# Swapping residues in a minibinder against a Burkholderiales universal stress protein

Target, a Burkholderiales universal stress protein: MYQRILLAVDGSQSSDLALSQAITIAKATGAEVKALFVADDSDAFFDVAYFDAKALMQGILTFGNKVLAEAASRLDAAGVRHVTQLIEKPVAPGQISSTIVAQADTWNADLIVLGTHGRRGVRRLLMGSVSEGVVSKSNRPVLLIRSEVEG

Starting minibinder: SLEERLERAARLAAEALERASAAPGEPDDETRRELREAFEEFFESAREWNKDGGRNRFVLEVSPDPRRR

Modelled complex:
Amino acid sequence: MYQRILLAVDGSQSSDLALSQAITIAKATGAEVKALFVADDSDAFFDVAYFDAKALMQGILTFGNKVLAEAASRLDAAGVRHVTQLIEKPVAPGQISSTIVAQADTWNADLIVLGTHGRRGVRRLLMGSVSEGVVSKSNRPVLLIRSEVEG
Amino acid sequence: SLEERLERAARLAAEALERASAAPGEPDDETRRELREAFEEFFESAREWNKDGGRNRFVLEVSPDPRRR
Repeated sequence: MYQRILLAVDGSQSSDLALSQAITIAKATGAEVKALFVADDSDAFFDVAYFDAKALMQGILTFGNKVLAEAASRLDAAGVRHVTQLIEKPVAPGQISSTIVAQADTWNADLIVLGTHGRRGVRRLLMGSVSEGVVSKSNRPVLLIRSEVEG
Repeated sequence: SLEERLERAARLAAEALERASAAPGEPDDETRRELREAFEEFFESAREWNKDGGRNRFVLEVSPDPRRR
């Protein structure tokens, strides 16, 4: 039996734990993993300087590629069949969850895996609101990985 | 019901994953087999529910111990 696990990553501790859990499942079941990063600059919705908007998006894309490369390296080391995908334009500004669900549907994922907390900082609507949105919109099973322990 | 069976399969899969993650390193053969069987049953139940027109909005939550990872 061949299954597909869609893993949303954002570089946070909870998404790193989510990757570890996706690897554990994939090694047991033989599932393929797609690691997905969604670039979203919605925090720059009120762009006060047009040159800053371009620099911000480029930084997000550079970071996303680094996150995906690290995920791919861990998947390779674990012997897990995988692909990576960076989404530069979500289905709508600030719609990371809708983009994740759309990719799961397009890829026919059997499971969506994501962490419950995103990156700290400028993104107040982090993986917490993303995870709530995915749960609300998905017709596919969702595995949430919580990073409650500090340390 | 099919929905109740899927929810039970989801809980068993989450429990198997927590057991597989409880200790550092690779799970032993018995734990890995239980994990495989739980998730394969969960995936099959979800597919059967969806073929019957059901909407699958099941959430599995796992809180792995970061000291072990």

Every structure and binding outcome here is a prediction, with no measured affinities behind it.

## N56M/L60I/P64V

Binder Asn56 hydrogen-bonds through its backbone to target Arg140, Leu60 pairs with the target's Val142–Leu144 strand, and Pro64 rests on target Gln21 and Ile145.

Against the starting design, this mutant's predicted affinity is similar. Ile60 preserves the pairing. Val64, which has the backbone NH that proline lacks, adds hydrogen bonds to target Arg146 and Glu148. Met56 loses the Arg140 bond, so gains and losses may cancel. The start remains the incumbent.

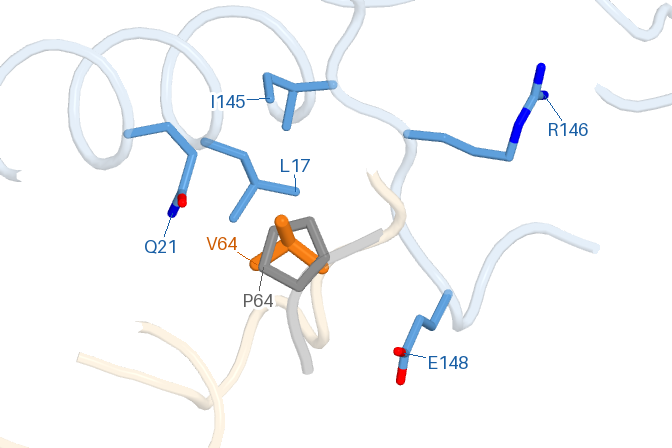
P64V near target Gln21, Ile145, Arg146 and Glu148, with the old side chain gray, the new one orange and target residues blue. Each close-up shows one of several predicted models, with close polar atoms joined by dashes; the text follows the consensus of the predictions, so the two can differ.

## R36I/E40Q/R47P

In the binder's second helix, Arg36 lies against target Ala28 and Thr29, Glu40 grazes Thr29, and Arg47 forms a salt bridge with target Asp110.

The call here is that predicted binding is sharply down. Ile36 keeps only Ala28, while Gln40 and Pro47 make no lasting contact. Proline removes the salt bridge and probably distorts the helix too.

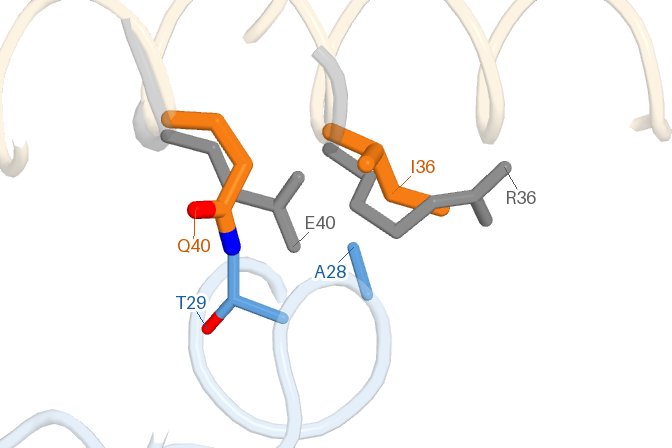
R36I and E40Q beside target Ala28 and Thr29.

## R36G/R47K/N56Q/E61S

Binder Arg36 touches target Ala28 and Thr29, and Asn56 bonds to target Arg140. Arg47 and Glu61 form salt bridges with target Asp110 and Arg146, respectively.

Once these swaps are in, expected affinity is essentially unchanged. Lys47 keeps its salt bridge, while Gly36, Gln56 and Ser61 only brush the target. Their old contacts look dispensable, at least in this combination.

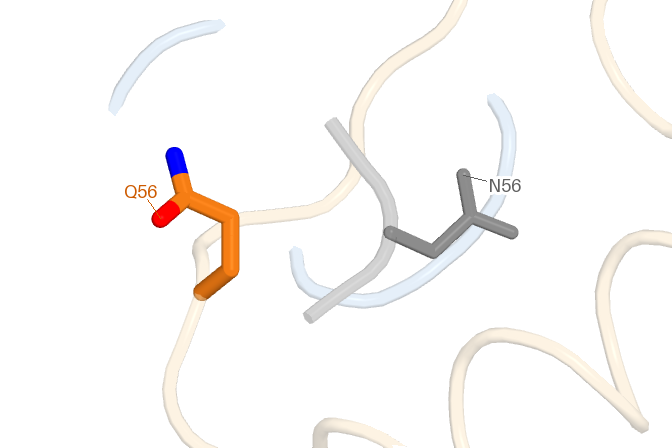
N56Q, with the old binder laid onto the new pose and no target residue near enough to draw.

## S21M/L60S/P64A

Binder Ser21 hydrogen-bonds to target Gln21, Leu60's side chain covers target Leu143, and Pro64 meets target Gln21 and Ile145.

Modelled affinity for the target worsens. Met21 touches Gln21 without a hydrogen bond. Ser60 keeps the strand pairing but uncovers Leu143, and Ala64 gains backbone bonds but misses Ile145. Backbone pairing probably needs hydrophobic packing alongside it.

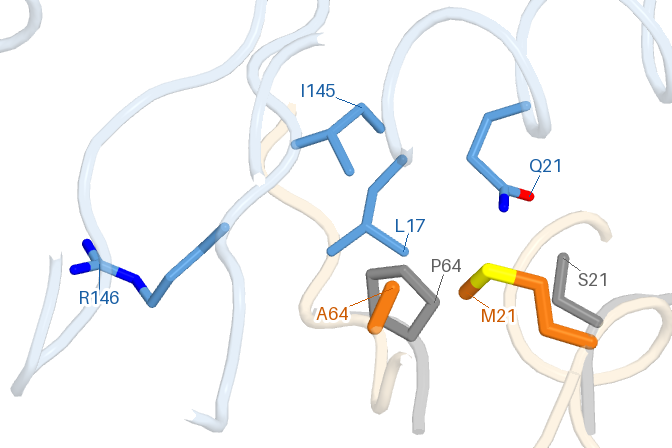
P64A and S21M near target Leu17, Gln21, Ile145 and Arg146.

## S21N/R32M/P64V

Binder Ser21 bonds to target Gln21, Arg32 leans on target Ala28, and Pro64 sits against target Gln21 and Ile145.

With these swaps, the binder is predicted to bind better. Asn21 keeps the hydrogen bond, and Met32 reaches target Lys27 as well as Ala28. Val64 retains proline's contacts, adds target Leu17 and extends the backbone pairing. P64V brought no net gain in the first mutant, so it can't take sole credit. This mutant becomes the incumbent.

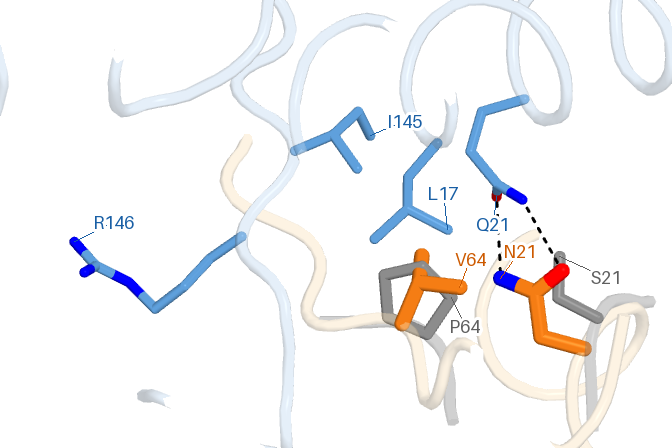
P64V and S21N near target Leu17, Gln21, Ile145 and Arg146.

## F43Y/R57E/S63V

Binder Phe43 nestles against target Gln3, Asp110 and Leu111. Arg57 has no stable partner, and Ser63 touches target Glu148.

This mutant's computed affinity is similar to the incumbent's. Tyr43 and Val63 keep the old contacts, and Glu57 stays unengaged. The site around position 43 apparently has room for a hydroxyl on the ring.

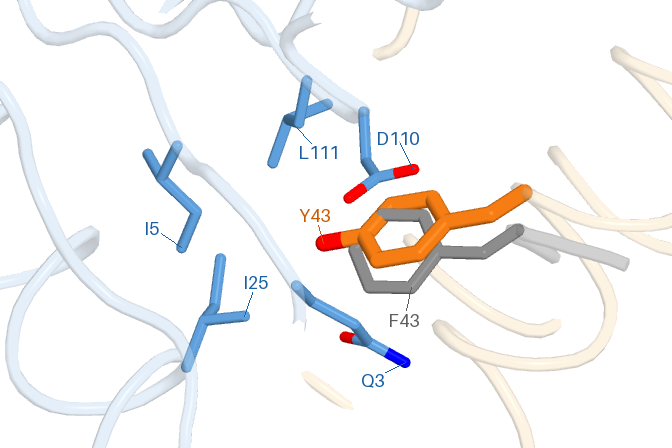
F43Y among target Gln3, Ile5, Ile25, Asp110 and Leu111.

## R36L/R47Y/D65Q

Binder Arg36 touches target Ala28, Arg47 pairs with target Asp110, and Asp65 sits near the like-charged target Glu148.

The prediction is that binding goes down. Leu36 adds target Thr29 and Gln65 removes the like-charge pairing, but Tyr47 finds no steady partner. Losing the Asp110 salt bridge plausibly outweighs both.

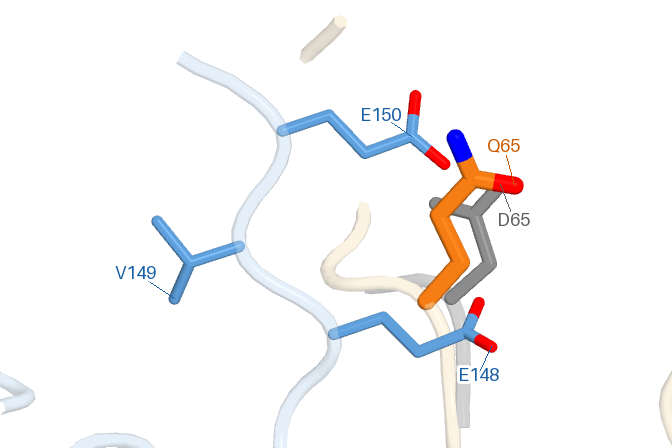
D65Q beside target Glu148, Val149 and Glu150.

## R47V/V59S/D65K

Binder Arg47 bridges to target Asp110, Val59 contacts target Val135 and Leu144, and Asp65 neighbors target Glu148.

Once these swaps are made, predicted affinity is lower. Val47 gives up the bridge, and the small, polar Ser59 loses Leu144. Either could explain the drop. Lys65 only skims Glu148, so reversing that charge earns no salt bridge.

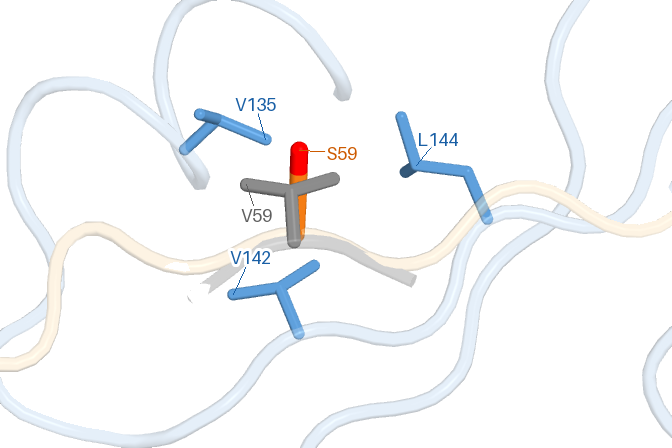
V59S near target Val135, Val142 and Leu144.

## L17I/E26D/D65S/R67K

Binder Leu17, in the first helix, fits among target Gln21, Thr24, Ile25 and Leu143. Glu26 pairs with target Lys27, Asp65 lies near target Glu148, and Arg67 grazes target Val149.

Computed affinity worsens. Ile17 keeps only Leu143, Asp26 loses the salt bridge, and Ser65 and Lys67 contribute little contact. Even conservative swaps change reach: isoleucine branches closer to the backbone, and aspartate is a carbon shorter, which likely matters here.

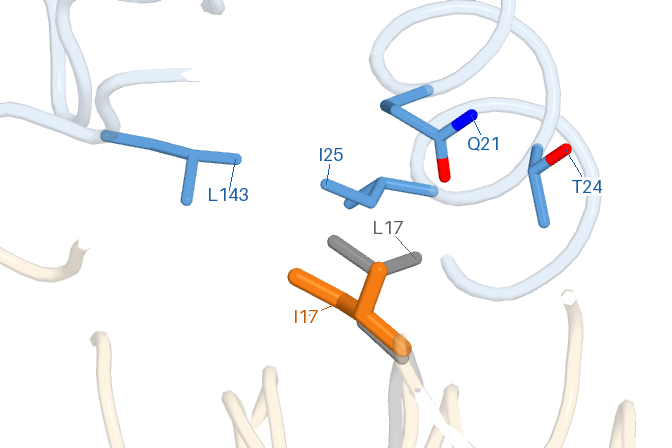
L17I near target Gln21, Thr24, Ile25 and Leu143.

## F43D/E61S/D65S/R69Y

Binder Phe43 covers target Gln3, Asp110 and Leu111, and Asp65 is near target Glu148. Glu61 pairs with target Arg146. Arg69 pairs with target Asp16 but is also close to target Arg74.

With these changes, the binder is expected to bind far worse. Asp43 abandons Leu111 and puts a negative charge beside Asp110, the likeliest cause. Ser61 and Tyr69 also lose their salt bridges, though E61S was tolerated earlier.

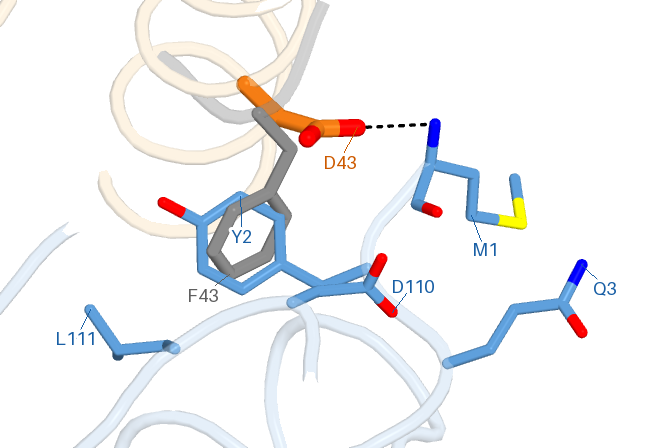
F43D near target Met1, Tyr2, Gln3, Asp110 and Leu111.

## F43L/R57P/S63P

Binder Phe43 occupies the target's Gln3/Asp110/Leu111 patch, Arg57 is unengaged, and Ser63 touches target Glu148.

Predicted affinity is on a par with the incumbent's. Leu43 holds the patch and adds target Pro141, suggesting that hydrophobic bulk matters more than aromaticity. Pro57 meets target Ser138 and Asn139, and Pro63 keeps Glu148.

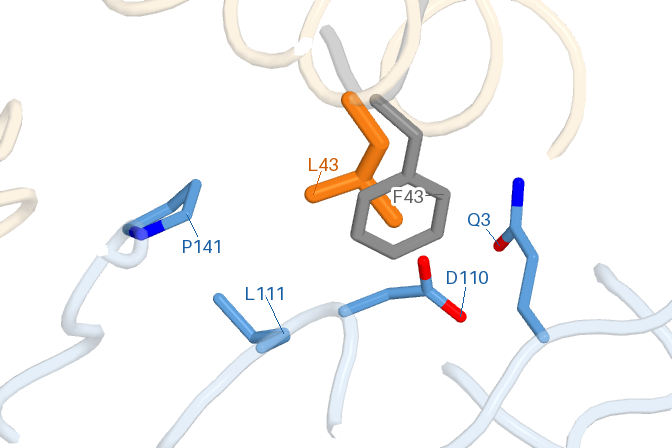
F43L among target Gln3, Asp110, Leu111 and Pro141.

## F43L/F58P/S63P/R67A

Binder Phe43 and Ser63 start with those same contacts. Phe58 bonds through its backbone to target Val142, and Arg67 brushes target Val149.

The computed call is flat binding. Leu43 and Pro63 behave as before, and Ala67 gives up only a marginal contact. Pro58 touches target Pro141 and keeps the Val142 bond, presumably through its carbonyl.

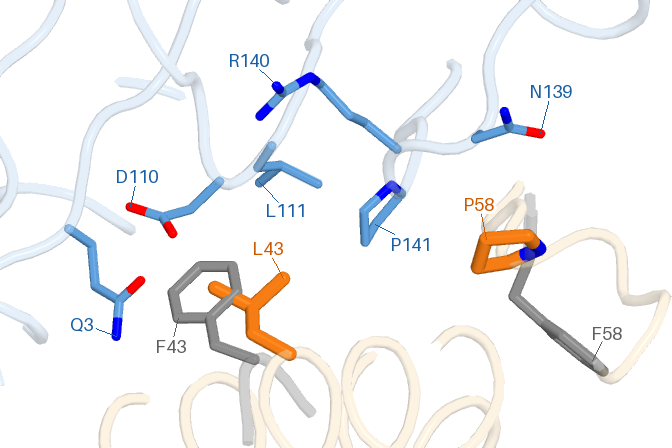
F43L and F58P near target Asp110, Leu111, Arg140 and Pro141.

## M32W/R36Q/F39D

Along the second helix, binder Met32 touches target Lys27 and Ala28, Arg36 touches Ala28, and Phe39 rests on target Ile25.

Once these swaps are in, predicted affinity is far lower. The mutant can't be placed reliably on the target, so its contacts offer no explanation. Burying aspartate against Ile25 would be costly, and Trp32 might crowd its neighbors, but both are guesses.

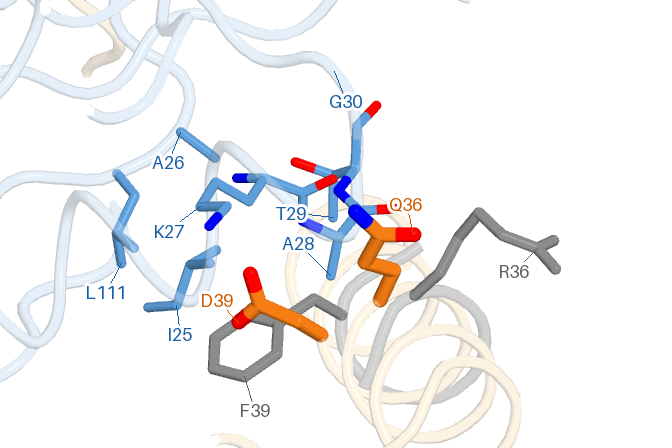
F39D and R36Q near target Ile25, Ala28, Thr29 and Leu111, with the mutant laid onto the earlier design's pose.

## R36Y/F43N/L60I/R69Q

Binder Arg36 meets target Ala28, Phe43 covers the target's Leu111 patch, Leu60 lies over target Leu143, and Arg69 pairs with target Asp16.

Modelled affinity worsens greatly. Tyr36 and Ile60 keep the old contacts, while Gln69 loses its salt bridge. Asn43 hydrogen-bonds to target Gln3 but leaves Leu111, suggesting that even an uncharged polar residue is a poor substitute there.

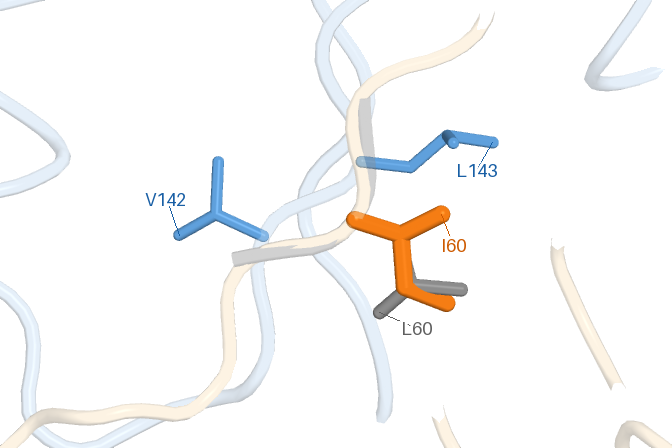
L60I beside target Val142 and Leu143.

## E26K/F39L/F43R/R55T

Binder Glu26 pairs with target Lys27, Phe39 and Phe43 cover target Ile25 and Leu111 respectively, and Arg55 grazes target Asn139.

With these swaps, the binder is predicted to bind much worse. Lys26 loses the salt bridge, and Thr55 stays peripheral. Leu39 keeps Ile25, but it and Arg43 now contact the target's N-terminus. Arg43 even pairs with target Asp110, which apparently can't make up for the lost Leu111 and Lys27 contacts.

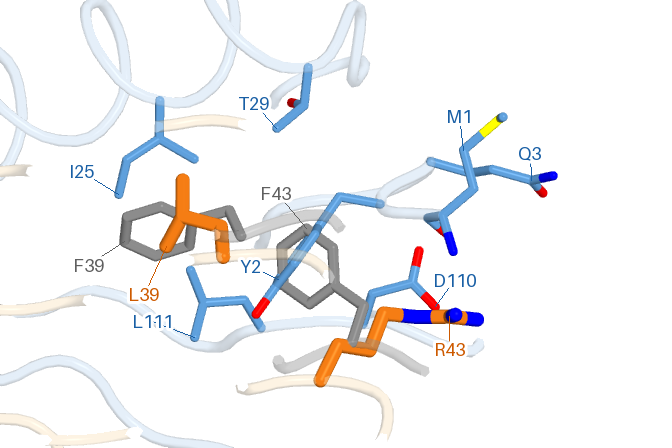
F43R and F39L near target Met1, Tyr2, Ile25, Asp110 and Leu111.

## E40L/F42W/L60I/R69Q

Binder Glu40 just reaches target Gln3, Phe42 touches target Pro141, Leu60 covers target Leu143, and Arg69 pairs with target Asp16.

Relative to the incumbent, this mutant's predicted affinity is higher. Leu40 settles against target Gln3 and Thr29, and the larger Trp42 spans target Leu111 and Pro141. Ile60 keeps the old contacts, and Gln69 drops the salt bridge. Added packing at 40 and 42 is the likely reason, though neither swap is tested alone. This mutant becomes the incumbent.

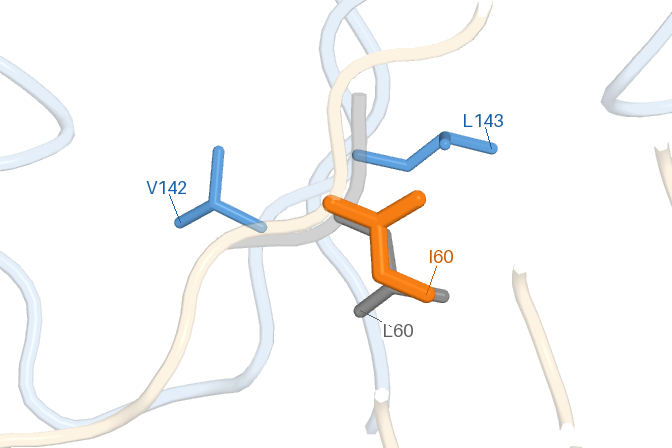
L60I next to target Val142 and Leu143.

## What this target wants from a binder

The best design carries S21N/R32M/E40L/F42W/L60I/P64V/R69Q and is predicted to bind far better than the start, with a confidently modelled interface.

Final sequence: SLEERLERAARLAAEALERANAAPGEPDDETMRELREAFLEWFESAREWNKDGGRNRFVIEVSVDPRRQ

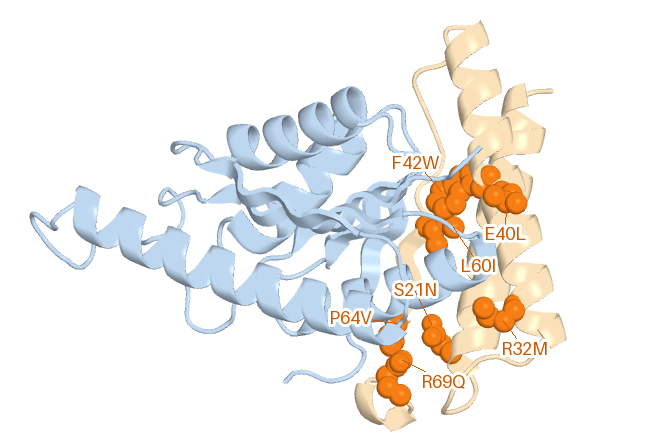
The final complex, with the target pale blue, the binder pale orange and side chains that differ from the start as orange spheres.

Every mutant combines several swaps, so single-position lessons are inferences.

The predictions favor a binder strand paired with target Val142–Arg146 and extending to Glu148, backed by hydrophobic side chains: valine at binder positions 59 and 64, and leucine or isoleucine at 60.

On the helices, they favor hydrophobic cover for target Ile25, Leu111, Pro141 and Leu143. That means binder Leu17, Phe39, Trp42 and phenylalanine, tyrosine or leucine at 43, with Met32 and Leu40 alongside. The preferred polar contacts are arginine or lysine at 47 for target Asp110, glutamate at 26 for target Lys27, and asparagine or serine at 21 for target Gln21. Binder positions 57 and 63 look permissive.

The predictions argue against aspartate, asparagine or arginine at 43, aspartate at 39, serine at 59 or 60, and losing the positive charge at 47, especially to proline.